User: What surface does this minibinder cover on its target, the prophage maintenance system killer protein from Pseudomonadota?

Target: MIDDELVALIHQTVLADEAGLKGRADMARLDGALSRIANWRQYENLEDIYEIAALYAQAIAKAHAFPDGNKRTALLTMLTYLDLQGISIAADQGLDDLIVSLAAGETDFKQLAETLRRLDKE

Starting binder: HETEEEKKDRLAVKIAPKMAREVRDAIRGLQESGLGEEGYQELLNEYLPILQAKFAELMKEADAQ

Structure prediction before any mutation:
């Protein structure tokens, strides 16, 4: 499990060269995003690790919990979750575009999960 | 024309798999530590500058290519 303190750590990591207020988190928004993940997992009996990873990316990208680095945080959190499950995904620029589409509401986490599953098999 | 933030996002995608392994290792170290709440926070504070330095190093390498 990746909790809000670990997501904040990841965010501070990706803002390594941007000190100060840009690294601040809106913890209420972050807690809300992680609560939505927990609700989805419980209500939908979500056990698919690719779907869970993609749900982290969707929740973080849509939460607007950070002034900068929301997409980078979403990406790294998602891939870190997969690595915790023993799955390493190769770099793929399409992931950036998918996270942007998720943030805009144009796709959902299940579409991202299918891409992650495909990239894992390649 | 690419903005600075768009460039950072593009480069971050290139290095994200390596960084995810570094963050995974840090998380596993925390989980295996058996520390109480104060020790957990102290260990988080020790990992952060290490992860930030690695992220900055990888971003600089990707930008130079």
């Amino acid at each position: 499990m990746i909790d809000d303190e670990l997501v904040a750590l990841i965010h501070q990591t990706v803002l390594a060269d941007e000190a100060g207020l840009k690294g601040r988190a809106d913890m209420a928004r972050l807690d809300g995003a992680l609560s939505r993940i927990a609700n989805w997992r419980q209500y939908e009996n979500l056990e698919d690790i690719y779907e869970i990873a993609a749900l982290y990316a969707q929740a973080i990208a849509k939460a607007h919990a950070f002034p900068d680095g929301n997409k980078r945080t979403a990406l790294l959190t998602m891939l870190t979750y997969l690595d915790l499950q023993g799955i390493s995904i190769a770099a793929d620029q399409g992931l950036d575009d998918l996270i942007v589409s998720l943030a805009a509401g144009e796709t959902d986490f299940k579409q991202l999960a299918e891409t992650l599953r495909r990239l894992d098999k390649e | 024309h690419e903005t600075e933030e768009e460039k950072k996002d593009r480069l971050a995608v290139k290095i994200a798999p390596k960084m995810a392994r570094e963050v995974r290792d840090a998380i596993r170290g925390l989980q295996e530590s058996g520390l109480g709440e104060e020790g957990y926070q102290e260990l988080l504070n020790e990992y952060l500058p290490i992860l930030q330095a690695k992220f900055a190093e990888l971003m600089k390498e990707a930008d130079a290519q």

Advisor: It covers a largely hydrophobic, helical face. Binder helix 1 runs from target K71 and R72 across L75, L76 and L79 to D83, while helix 2 lies along target L9, Q12 and T13. All structures and outcomes here are computed predictions, not laboratory measurements.

User: Which binds more tightly, R10->K + I27->Y + L30->Y + Q52->I or the starting design?

Advisor: The starting design, by prediction, so it remains the running best. Binder I52 still touches target A16 but cannot make glutamine's hydrogen bond to the Q12 backbone. Binder Y27 gains a bond to the target M1 backbone, apparently too little compensation.

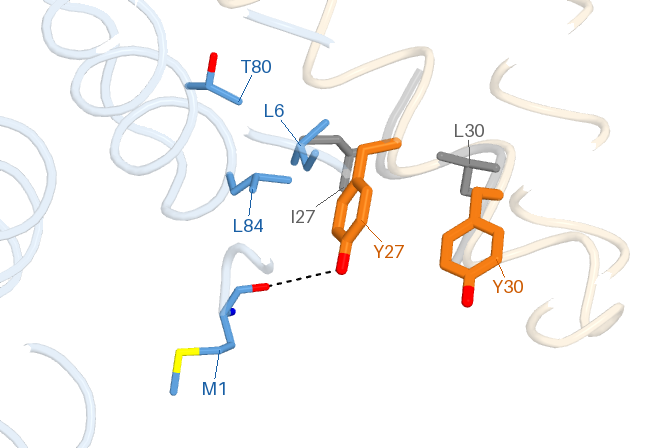
I27->Y + L30->Y near target M1, L6 and L84, with old side chains gray, new ones orange and target residues blue. In every panel, a dashed line is a polar contact in that particular model; the text goes by what most predictions agree on, which may be fewer bonds.

User: Does D9->Q + K14->R + M19->A + I27->V outperform the running best?

Advisor: No, it is predicted to do far worse. Neutral binder Q9 gives up aspartate's salt bridges to target K71 and R72. The smaller binder A19 and V27 keep their partners but probably bury less surface.

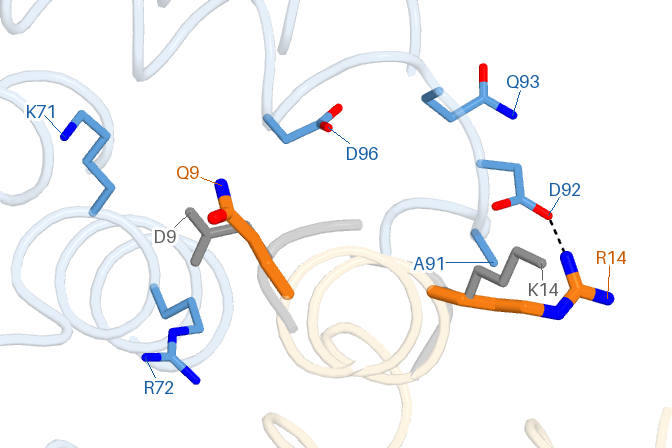
D9->Q + K14->R near target K71, R72, A91 and D92.

User: If we make V13->N + M19->W + R24->N + Y40->R, do we lose affinity?

Advisor: Yes, predicted affinity falls sharply. Binder N13 loses contact with target L75, and binder N24 trades a salt bridge with target D83 for hydrogen bonds. Wider packing by binder W19 and a bridge from R40 to target D3 do not rescue the combination.

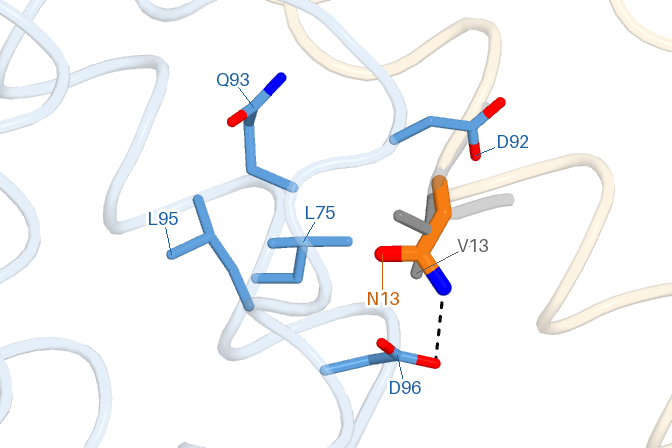
V13->N near target L75, D92 and D96.

User: Might K8->R + A20->L + L51->I + F55->Y bind more poorly?

Advisor: Yes, much poorer binding is expected. Binder position 8 switches its salt bridge from target E18 to D17 and sits near the like-charged R72. Binder I51 loses target L9, and binder L20 may crowd the surface around target L79.

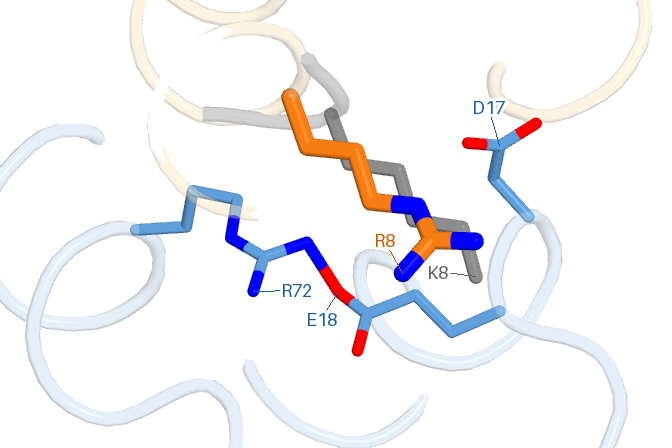
K8->R near target D17, E18 and R72.

User: Compare A12->F + A26->V + F55->N with the running best: which binds more tightly?

Advisor: The variant is predicted to, and it becomes the running best. Binder A12 touches only target R72, whereas F12 also reaches V14, L75 and L76, plausibly filling a hydrophobic hollow. Binder N55 gives up target V14 but hydrogen-bonds to the T13 backbone, and binder V26 grazes target L9. No single replacement can be credited.

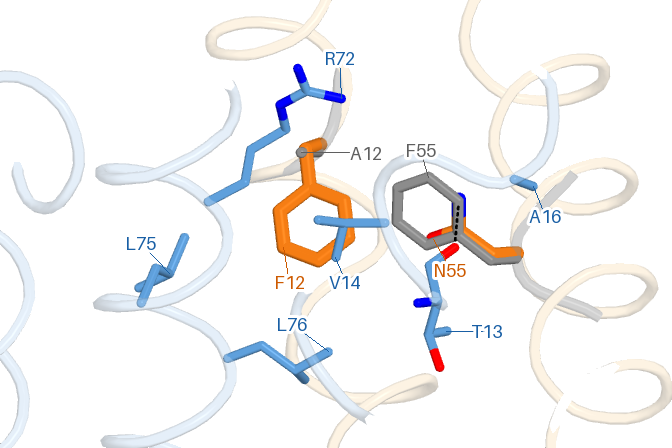
A12->F + F55->N near target T13, V14, R72, L75 and L76.

User: Does R10->K + A20->V + V26->T + L30->Y outperform this new running best?

Advisor: No, it is predicted to underperform. Binder V20 adds target L76 and D83 to alanine's contact with L79, but binder P17 and V23 lose some packing. The extra bulk may disturb how helix 1 sits.

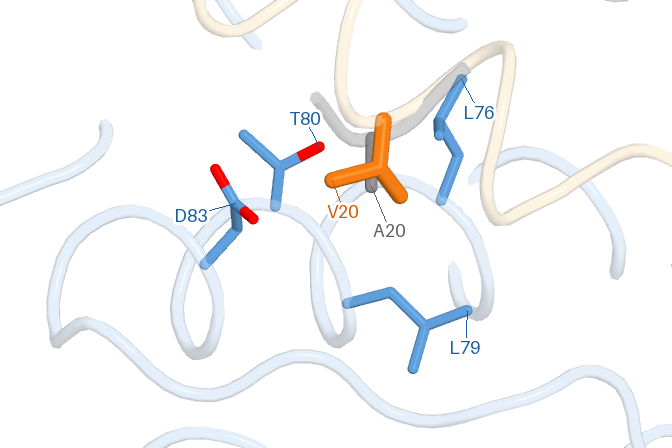
A20->V near target L76, L79 and D83.

User: Does Q41->K + L44->K + N45->D + N55->F cost affinity?

Advisor: Yes, modelled affinity falls. Binder K41 loses glutamine's hydrogen bond to target E5. Restoring binder F55 recovers target V14 but sacrifices the bond to the T13 backbone, so helix 2 may be less well anchored.

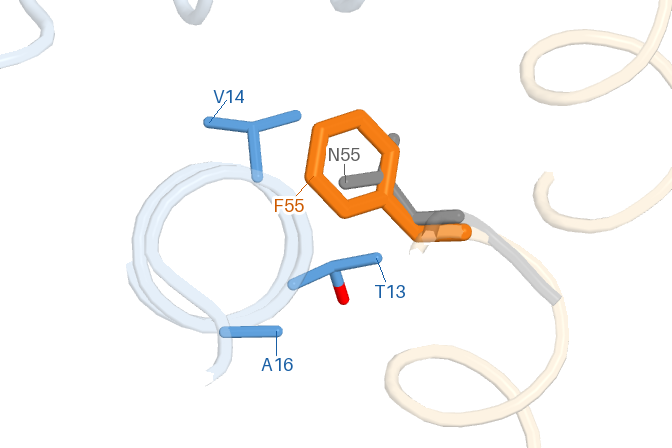
N55->F near target T13, V14 and A16.

User: Should we expect poorer binding from V13->L + A20->N + I27->K + L51->N?

Advisor: Yes, far poorer binding is predicted. The variant cannot be placed reliably, so its contacts are unknown. Polar side chains replace those resting against target L79, L6, L84 and L9, and burying them would probably be costly.

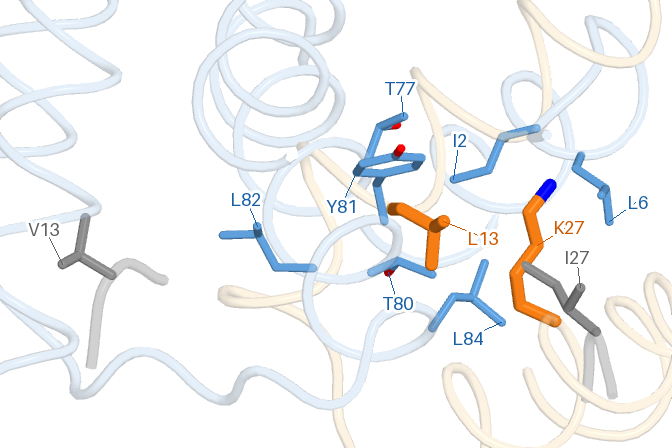
V13->L + I27->K laid onto the earlier design's pose, with target L6, T80 and L84.

User: Which binds more tightly, R10->H + V23->E + R24->Q + L48->A or the running best?

Advisor: The running best, by a large predicted margin. The binder shifts, and none of the replaced residues holds a stable contact. Packing against target I10, T80 and L9 disappears from these positions, as does the bridge to D83. A charge at hydrophobic binder position 23 is one plausible cause.

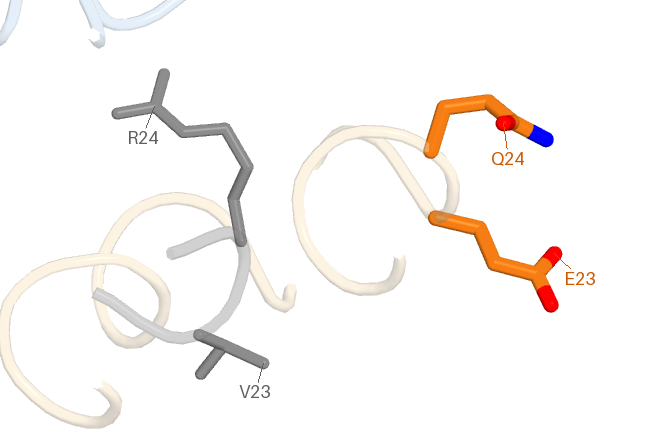
V23->E + R24->Q with the old binder laid onto the new pose and no target residue close enough to draw.

User: Does H1->S + F12->M + V13->T + N55->F outperform the running best?

Advisor: No, they are predicted to perform alike, so the running best stays. Binder M12 keeps target V14, R72 and L76, losing L75, which suggests another large hydrophobic side chain can serve here. Binder T13 gains hydrogen bonds to target D92, perhaps offsetting the bond lost with binder N55.

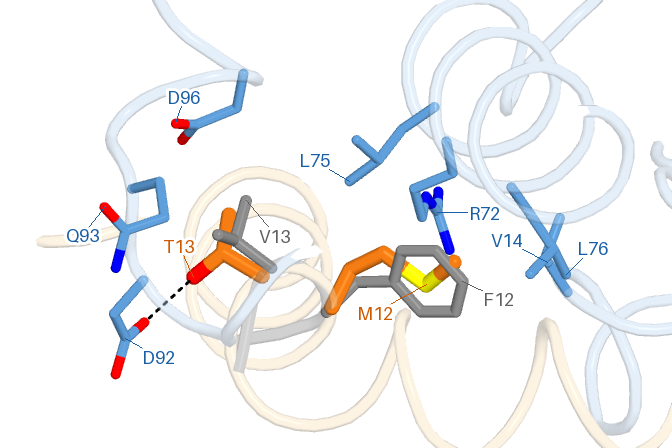
F12->M + V13->T near target V14, R72, L76 and D92.

User: If we make R21->K + I27->V + L48->I + L51->N, do we lose affinity?

Advisor: Yes, computed affinity drops. Binder V27 and I48 keep their partners, and K21 gains a salt bridge to target D83. However, binder N51 loses target L9, a nonpolar neighbour that probably suits leucine better.

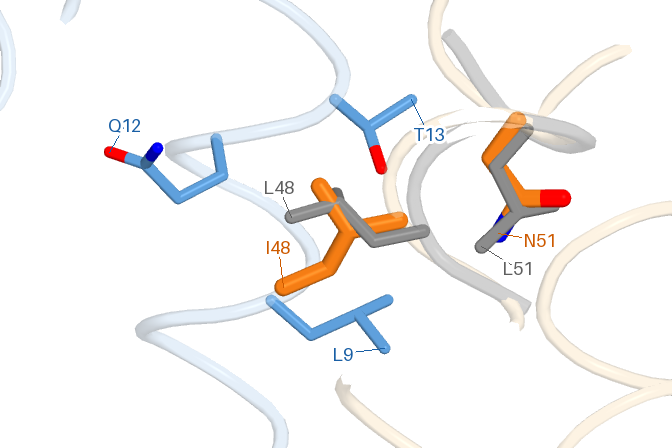
L48->I + L51->N near target L9, Q12 and T13.

User: Might P17->Y + Q41->R + L48->T + L51->Q bind more poorly?

Advisor: Yes, poorer binding is expected. Binder P17 nestles against target L79, A90 and A91, whereas tyrosine retains only A91. Binder T48 and Q51 both lose target L9, and binder R41 lacks the hydrogen bond to target E5, so both helices may loosen.

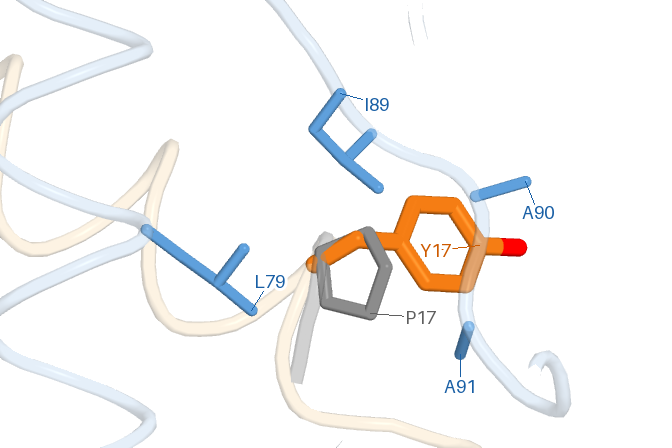
P17->Y near target L79, A90 and A91.

User: Compare E5->K + D9->Y + Y40->H with the running best: which holds tighter?

Advisor: Neither; they look equivalent in the prediction, and the running best stays. Binder position 5 switches its salt bridge from target R72 to D68. Binder Y9 exchanges bridges to target K71 and R72 for packing against them, D96 and V100, which may balance the loss.

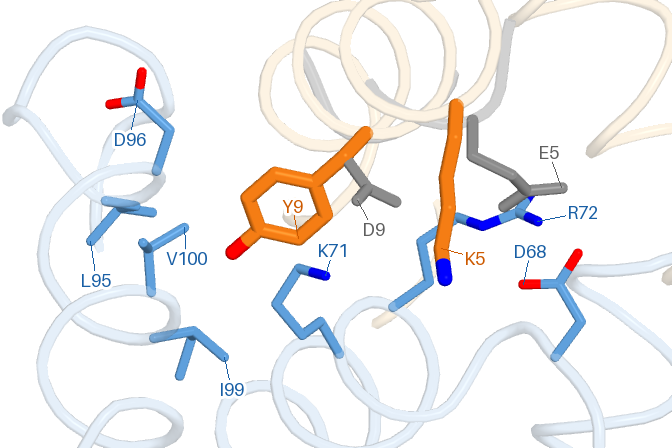
E5->K + D9->Y near target D68, K71, R72 and V100.

User: Does D9->W + A20->H + N55->V beat the running best?

Advisor: No, its predicted binding is weaker. Binder W9 reaches target L75, I99 and V100 but forms no salt bridges, and binder V55 loses the bond to the target T13 backbone. Binder H20 bonds to target D83, yet binder P17 again loses packing, possibly through crowding.

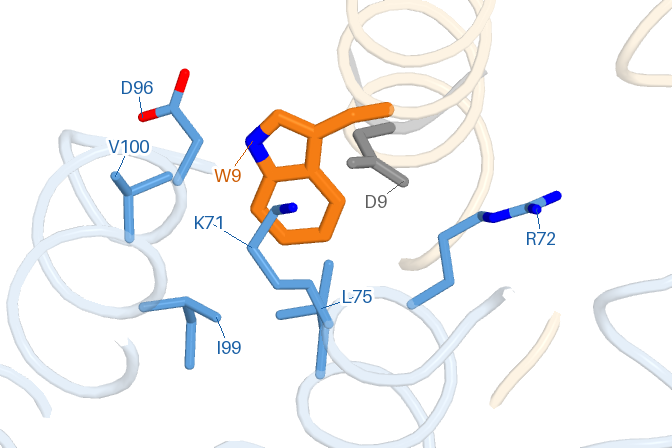
D9->W near target K71, R72, I99 and V100.

User: Would L44->A + L48->N + L51->I + Q52->M lose affinity?

Advisor: Yes, this step lowers predicted affinity. Binder N48 hydrogen-bonds to target Q12, but it and binder I51 lose target L9, while binder M52 gives up the bond to the target Q12 backbone. Covering L9 again seems to matter.

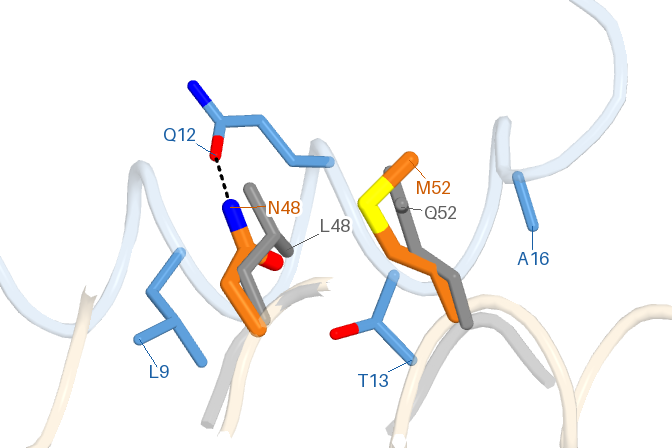
L48->N + Q52->M near target L9, Q12 and A16.

User: Might D9->K + R10->F + P17->F + V23->W weaken binding?

Advisor: Yes, much weaker binding is expected. No trustworthy placement emerges, so any explanation is tentative. Binder K9 could repel target K71 and R72, while binder F17 and W23 may be too large for the sites proline and valine occupy.

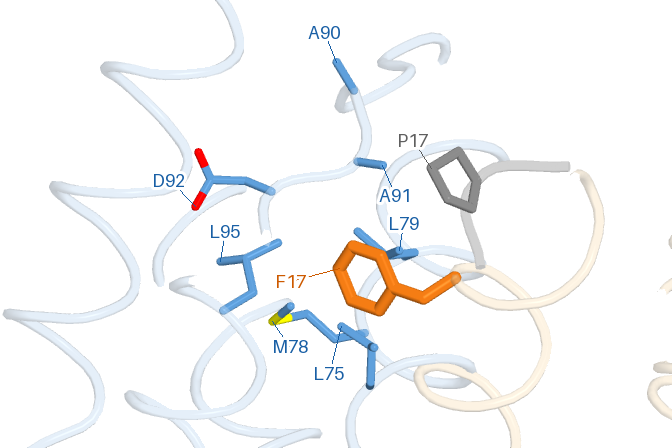
P17->F laid onto the earlier design's pose, with target L79, A90 and A91.

User: Which binds more tightly, Q31->R + G34->N + P49->K + A56->R or the running best?

Advisor: The variant is predicted to, and its replacements carry forward. None of the original residues touches the target consistently. Now binder R31 hydrogen-bonds to the target M1 backbone, and binder R56 lies against target A16 and forms a salt bridge with D17. Binder N34 and K49 make no lasting contact. The long arginines plausibly extend the interface, though this step isolates neither.

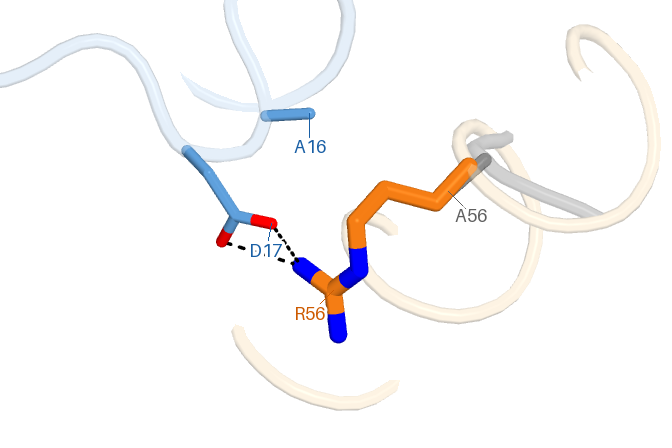
A56->R near target A16 and D17.

User: Which design is best overall?

Advisor: The one carrying A12->F + A26->V + F55->N and Q31->R + G34->N + P49->K + A56->R. It is predicted to bind better than the start, with a confidently modelled interface.

Final binder: HETEEEKKDRLFVKIAPKMAREVRDVIRGLRESNLGEEGYQELLNEYLKILQAKNRELMKEADAQ

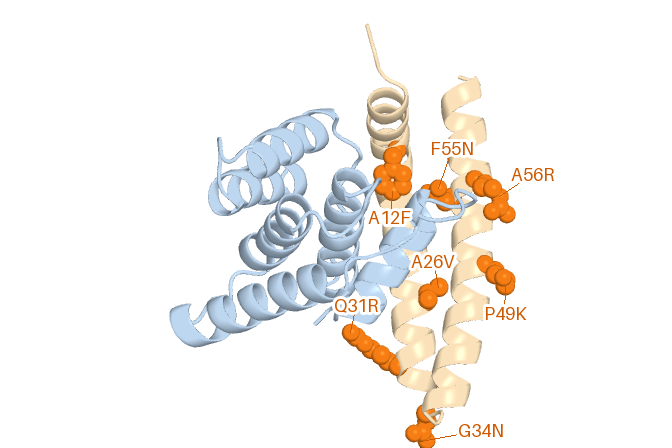
The final complex, with the target pale blue, the binder pale orange and side chains that differ from the start as orange spheres.

User: What does this target want from a binder?

Advisor: The predictions favor a fitted hydrophobic core with polar edges, though grouped replacements make each position's role an inference. On binder helix 1, that means a large nonpolar residue at 12 against target V14 and L76, compact P17, A20 and V23, and aliphatic I27. On helix 2, leucines at 48 and 51 cover target L9.

Around that core, they favor binder R24 and R56 facing target D83 and D17, and hydrogen-bonding side chains at binder 31, 41, 52 and perhaps 55. Binder D9 suits target K71 and R72, although tyrosine is tolerated in one combination. They disfavor extra bulk at binder 17, 20 and 23, polar residues at 23, 48 and 51, and probably positive charge at 9.